User: What surface of the target does the antibody cover?

Reply: A helical face and the neighbouring strand of a RelE family type II toxin from Lentisphaera. All structures and binding outcomes here come from prediction, with nothing measured in an assay.

User: The target sequence is MSNYKIEFKKSALKEIEKINKTDAKKIMIRIGELASEPRPFNCIKLTNDDKYRVRVGDYRVLYEIIDELLVINVVKIKHRKEVYKQN

The starting Fv is VH: EVQLVESGGGVVQPGGSLRLSCVASGFTIKLAIINWVRQAPGKGLEWVAFVNNLFDRKYYAESVRGRFTISRDDSKNTVFLQMDSLRPEDTAIYYCAKDRQLGVPGPGRSPFDHWGQGTLVTVSS VL: QSALTQPASVSGSPGQSITISCTGTTSNIGGYDYVSWYQQHPGKAPKAIIFDVSRRPSGISNRFSGSKFGNTASLTISGLQAEDEADYYCAAPENKTTLLFGGGTKVTVL

The two are predicted to dock like this:
Amino acid sequence: MSNYKIEFKKSALKEIEKINKTDAKKIMIRIGELASEPRPFNCIKLTNDDKYRVRVGDYRVLYEIIDELLVINVVKIKHRKEVYKQN
Amino acid sequence: EVQLVESGGGVVQPGGSLRLSCVASGFTIKLAIINWVRQAPGKGLEWVAFVNNLFDRKYYAESVRGRFTISRDDSKNTVFLQMDSLRPEDTAIYYCAKDRQLGVPGPGRSPFDHWGQGTLVTVSS
Amino acid sequence: QSALTQPASVSGSPGQSITISCTGTTSNIGGYDYVSWYQQHPGKAPKAIIFDVSRRPSGISNRFSGSKFGNTASLTISGLQAEDEADYYCAAPENKTTLLFGGGTKVTVL
């Protein structure tokens, strides 16, 4: 079982700080599970981006996997409605 | 900028009590892992305790278990260390320190990326 | 509590390389890739210089490097400079809830 280390891009840190404690707990639990399973059954690999996405309630978590370093880099944490707004 | 400021140190007799404060700025403690590390005069670093604030999980070194208690006030962005039944060997500079990573459940510990300047506790007989 | 074993002191001349060892057991250094190193100048708080065995935080000179073999981690300082004179501590988890520090190494620049 791989043991990946979890890192956050600075902008993702700022995003999670704005999220209420209840939802932040759910998001952080899901992110923590990536340390032992970086490509869970229900993740989505984004085409041509080499990035992955998982869903946590009304949030989407975008991350990179750096296998040679055993690192998960969380890039973005967005509420579902913000994703639509950016389209 | 991330900043940690300890306060509440002082001189106390054996058996006495003190409460240390660690006030954070530049980040919110609700997502953080906060450690207490102490250094006796002329000695090395000793880990004392940490709290994973997001999950309210607290851990203590065996040398202080049952005597020291971590608490917090999220509205003041502050972590506290209540020290009871103090002994001369508890004499040290007490630092609070933030783990590099947020309070993610799971294995491993990140290095402490930000430290306060410390507060001195003297337990004199 | 257990401690990690470091030499009490190491010295070198400006421009030389020195290495500080940190020896533990299979339950800490040998079992995890979470070794960190801290530099402490007199009267100052410690500062992280190496984490995850060999990675440097932003702003730390590449003269500092870390490695691990078996139960022993090593910090190497190349191109030794006067400002490198400080105390150095290794740290590693003993388990998921306990952190150990080494006893510290005083580095003297001759």

Reply: That Fv has no reliably predicted placement. Numbering runs sequentially along each chain, and residues without a VH or VL label are the target's. Each mutant is built on the incumbent, the best design so far, and compared with it.

User: What does K to W at position 30 of VH do, together with Y to D at position 34 of VL?

Reply: Predicted affinity is much higher, making this the incumbent. VH W30 in CDR-H1 lies against K21 and A24, while VL D34 in CDR-L1 forms a salt bridge with K5. Both plausibly suit a lysine-rich surface, though neither can be credited alone.

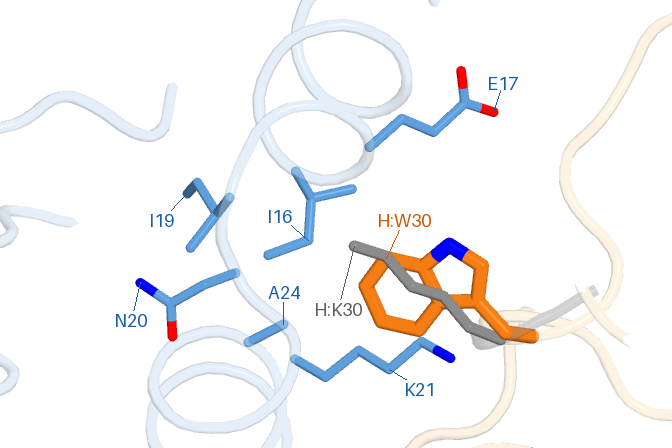
K to W at VH position 30 near target K21 and A24, with the old side chain gray, the new orange and the target blue. Dashes in these pictures mark polar contacts in a single prediction; some don't hold up in repeat predictions, and the text doesn't count them.

User: And R to N at position 100 of VH?

Reply: That is expected to hurt. This CDR-H3 arginine pairs with E7, whereas asparagine makes no lasting contact. The cause could be the lost charge or asparagine's fit in the loop.

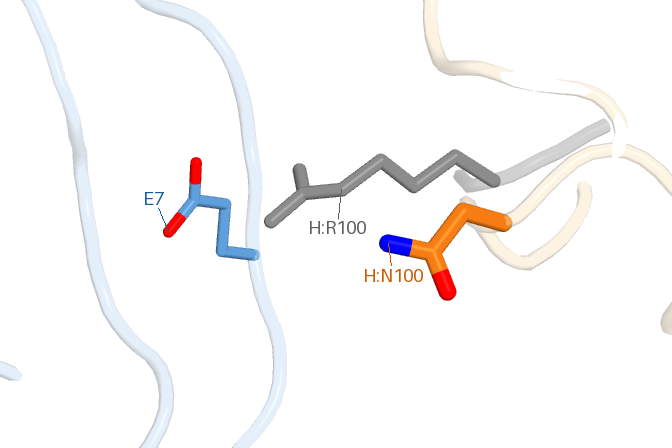
R to N at VH position 100, with target E7.

User: What about L to R at position 54 and Q to H at position 101, both in VH?

Reply: The mutant is predicted to bind far more weakly, with no reliable placement. VH L54 in CDR-H2 had rested against K25 and M28, and VH Q101 against I6. Arginine may be unwelcome beside K25, but histidine could also be responsible.

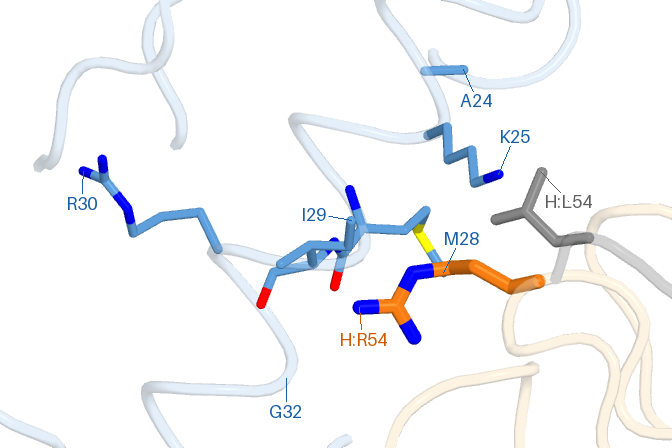
L to R at VH position 54, with target K25 and M28.

User: F to W at position 55 of VH, with D to L at position 34 of VL?

Reply: Predicted affinity is lower. Tryptophan keeps phenylalanine's contact with I29 but loses K25, and leucine only grazes K5, giving up the salt bridge. CDR-H3 contacts shift too, so the cause is unclear.

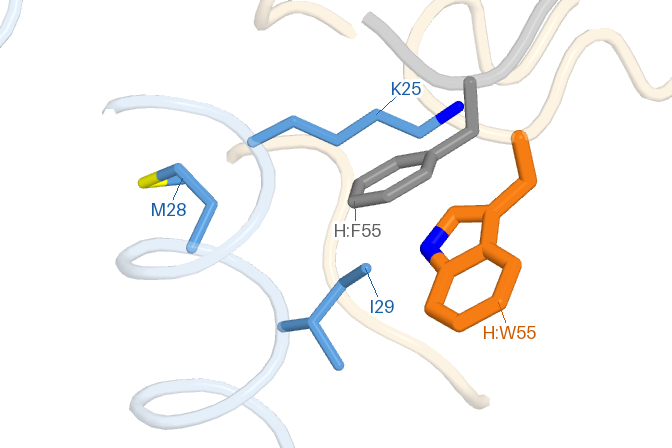
F to W at VH position 55, with target K25, M28 and I29.

User: In VH, R to P at position 100 and G to N at position 103?

Reply: Together they are predicted to impair binding severely, leaving the placement uncertain. The incumbent has the arginine paired with E7 and the glycine brushing M28. Adding proline and removing glycine both restrict the backbone, which may distort CDR-H3.

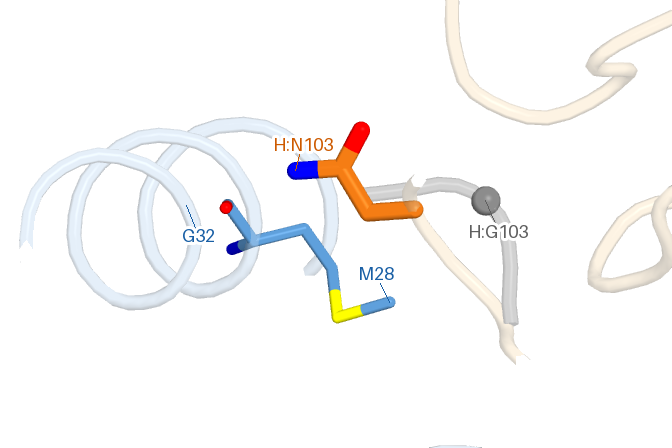
G to N at VH position 103, laid onto the earlier design's pose, with target M28 and G32.

User: L to I at position 54 and F to E at position 55 of VH?

Reply: These are expected to hurt. Isoleucine retains M28 but loses K25, and glutamate keeps neither of phenylalanine's contacts, K25 and I29. This patch seems to prefer nonpolar cover, even beside a lysine.

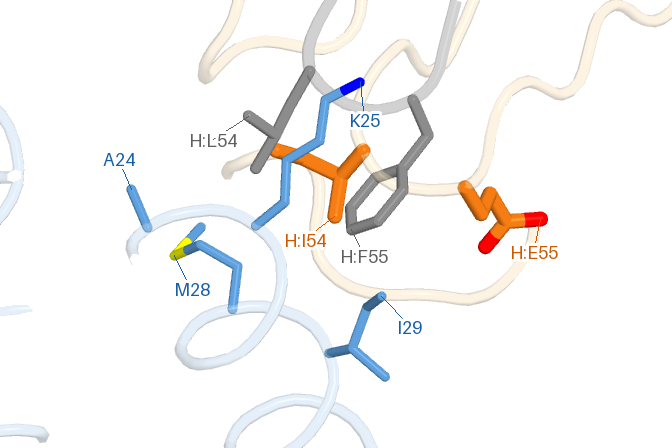
L to I at VH position 54 and F to E at 55, with target K25, M28 and I29.

User: L to P at position 102 of VH?

Reply: This mutant is predicted to bind more tightly and becomes the incumbent. Proline touches the same hydrophobic residues as leucine: F8, L13 and M28. Next door, VH Q101 gains contact with E7 and a hydrogen bond to the F8 backbone, while VH V104 trades I6 and M28 for G32. Proline may hold the loop in a favorable shape.

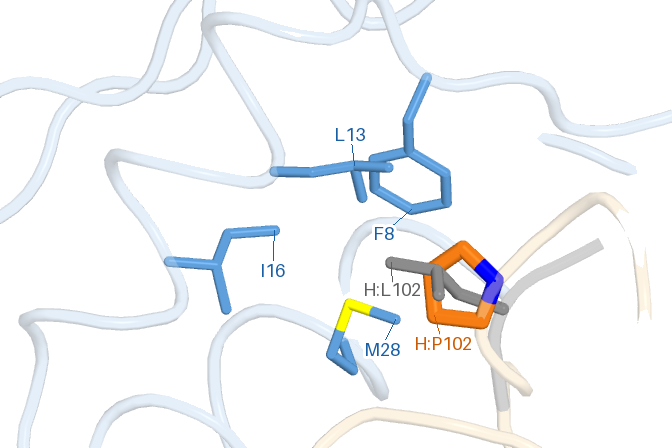
L to P at VH position 102, with target F8, L13 and M28.

User: D to T at position 33 of VL?

Reply: Predicted affinity is essentially unchanged, so the incumbent stays. A backbone hydrogen bond to K5 gives way to another hydrogen bond with that lysine, suggesting the charge here is dispensable.

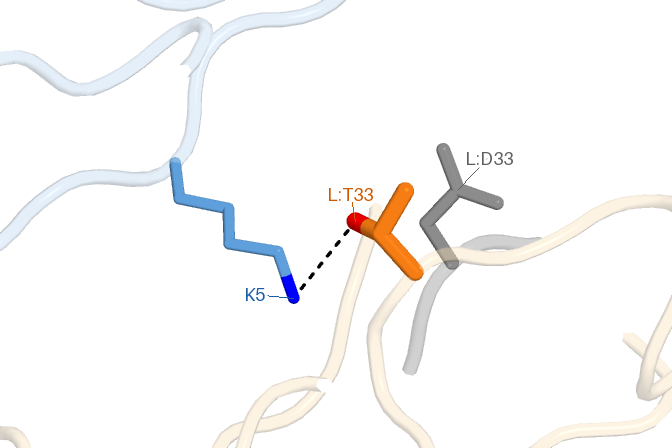
D to T at VL position 33, with target K5.

User: G to L at position 26 and L to R at position 31 of VH?

Reply: Predicted affinity is much lower. The glycine's backbone hydrogen bond to K14 disappears. Arginine replaces leucine's nonpolar contact with I16 by hydrogen bonds to the backbone of I16, E17 and I19, plus a salt bridge with E17. However, VH T28 and VH W30 lose their packing against E17, so the new bonds may come at their neighbours' expense.

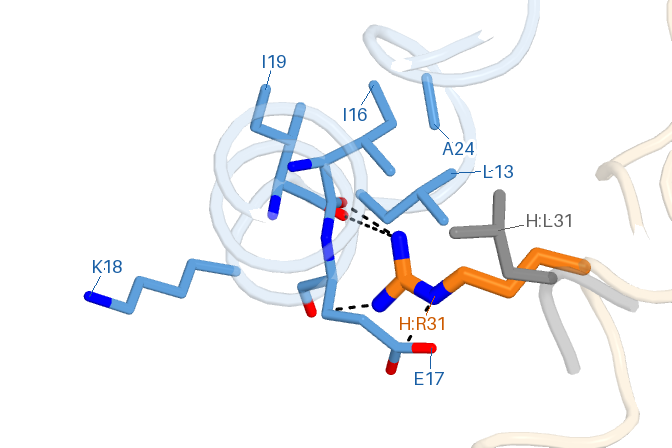
L to R at VH position 31, with target I16, E17 and I19.

User: D to S at position 52 of VL?

Reply: No real change is predicted. This CDR-L2 aspartate pairs with K5 but sits near the like-charged E7, whereas serine only skims K5. Lost attraction and relieved repulsion may cancel.

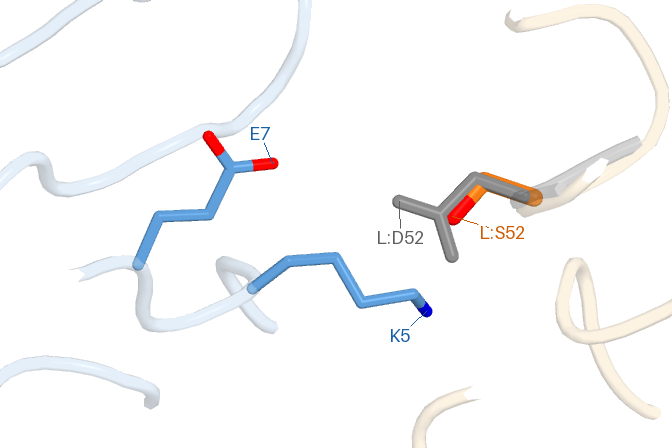
D to S at VL position 52, with target K5 and E7.

User: In VL, D to N at position 33 and T to N at position 97?

Reply: Predicted binding holds level. VL N33 keeps the backbone hydrogen bond to K5, and position 97 in CDR-L3 has no lasting contact either way. VH R100 loses its salt bridge with E7 at no evident net cost.

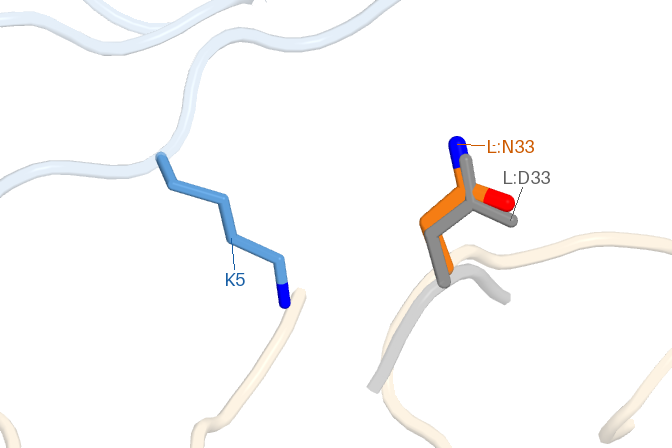
D to N at VL position 33, with target K5.

User: R to L at position 100 and G to N at position 106 of VH?

Reply: The pair is predicted to improve binding and is carried forward. The E7 salt bridge goes, and neither new residue, like the old glycine, holds a target contact. Elsewhere VH L31 reaches M28 and VH V104 reaches F8. The benefit may be indirect, through loop shape, and that salt bridge appears dispensable.

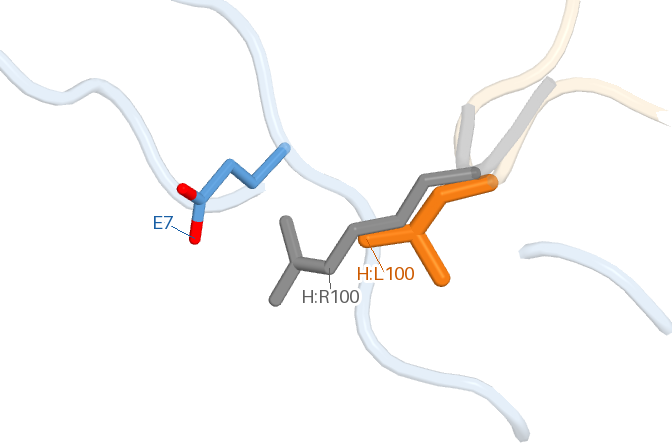
R to L at VH position 100, with target E7.

User: W to F at position 30 of VH, with D to Y at position 34 of VL?

Reply: That is expected to hurt badly. Tryptophan spans E17, K21 and A24, but the smaller phenylalanine reaches only K21. Tyrosine touches K5 without a salt bridge. VH L31 and VH F55 also lose M28, and the blame cannot be divided.

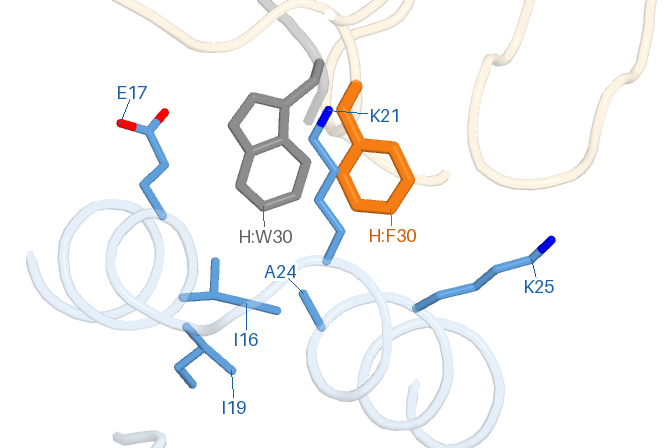
W to F at VH position 30, with target E17, K21 and A24.

User: D to N at position 52 of VL?

Reply: Predicted affinity stays about the same. Asparagine only brushes K5 and E7, removing both the salt bridge and the repulsion, much as serine does.

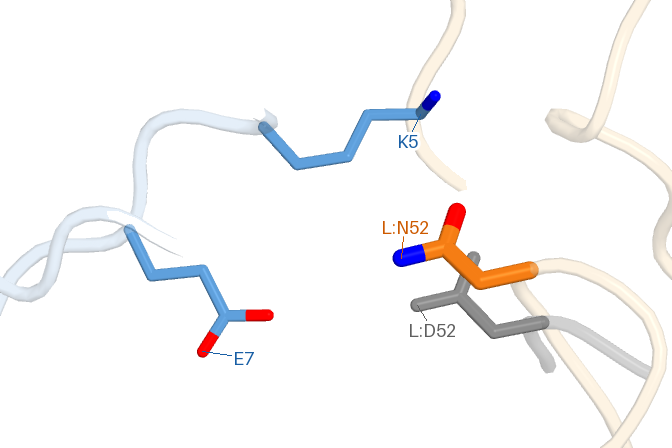
D to N at VL position 52, with target K5 and E7.

User: D to S at position 33 and R to L at position 55 of VL?

Reply: The mutant is predicted to bind more weakly. Serine loses a faint contact with K5, leucine loses the CDR-L2 arginine's salt bridge with E7, and VH T28 drops its backbone hydrogen bond to E17. Given the earlier tolerance at VL position 33, the arginine's removal is the likelier cause.

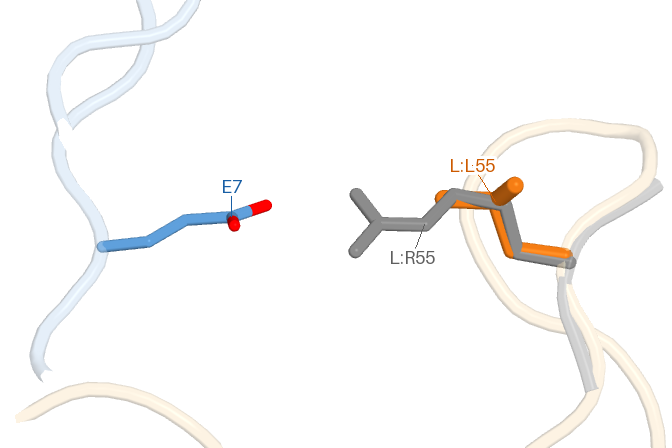
R to L at VL position 55, with target E7.

User: D to L at position 33 of VL?

Reply: It is expected to make little difference. The marginal K5 contact vanishes, as does the one between VH L31 and M28. Even a nonpolar side chain seems acceptable here.

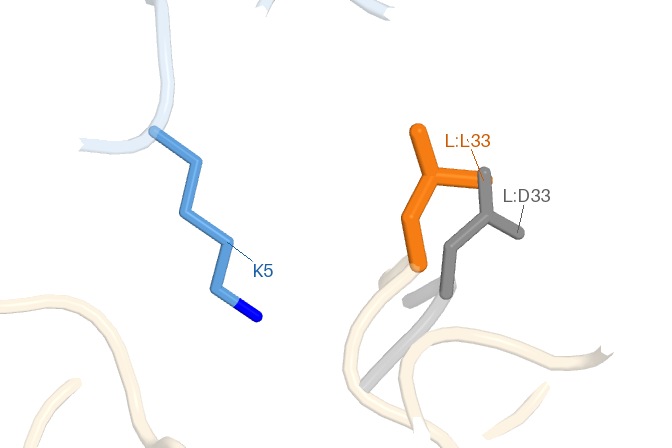
D to L at VL position 33, with target K5.

User: W to F at position 30 and Q to L at position 101 of VH?

Reply: These are predicted to impair binding sharply, and no dependable placement remains. They remove the tryptophan covering E17, K21 and A24, and the glutamine that touches E7 and hydrogen-bonds to the F8 backbone. Either loss could matter.

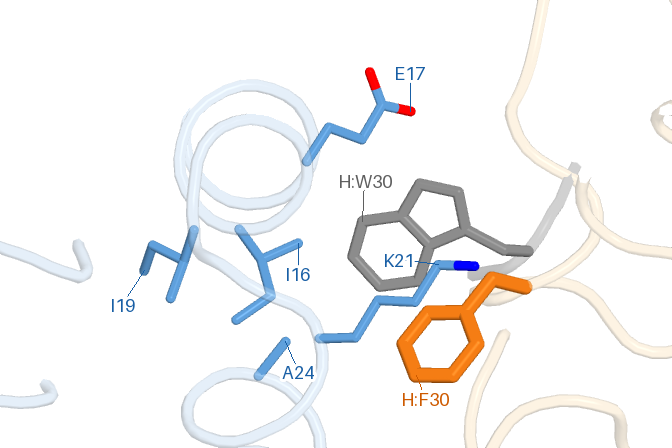
W to F at VH position 30, with target E17, K21 and A24.

User: Which design is best overall?

Reply: The one with VH W30, L100, P102 and N106, plus VL D34. Its predicted affinity is far higher than the start's, and its modelled interface is confident.

Its sequence is VH: EVQLVESGGGVVQPGGSLRLSCVASGFTIWLAIINWVRQAPGKGLEWVAFVNNLFDRKYYAESVRGRFTISRDDSKNTVFLQMDSLRPEDTAIYYCAKDLQPGVPNPGRSPFDHWGQGTLVTVSS VL: QSALTQPASVSGSPGQSITISCTGTTSNIGGYDDVSWYQQHPGKAPKAIIFDVSRRPSGISNRFSGSKFGNTASLTISGLQAEDEADYYCAAPENKTTLLFGGGTKVTVL

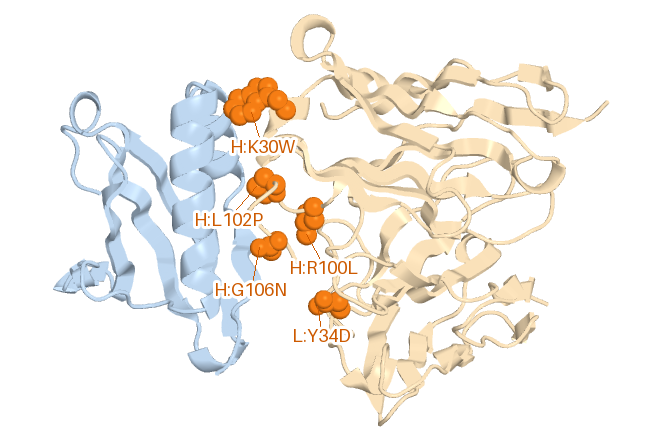
The final complex, with the target pale blue, the binder pale orange and side chains that differ from the start as orange spheres.

User: What does this target want from a binder?

Reply: The predictions favor nonpolar cover of the helical face: broad, aromatic VH W30 over E17, K21 and A24, VH L31 against I16 and M28, and VH L54 and VH F55 across K25, M28 and I29. In CDR-H3, they favor compact, rigid VH P102 against F8, L13 and M28, beside polar VH Q101 bonding to the F8 backbone. On the strand, they favor complementary charges, VL D34 for K5 and VL R55 for E7.

VL positions 33 and 52 tolerate change. Mutants that shrink VH W30, put charges at VH positions 31, 54 or 55, or replace the glycines at VH 26 or 103 fare poorly. Those substitutions are the ones to avoid, although each comes paired with another, so their individual costs remain uncertain.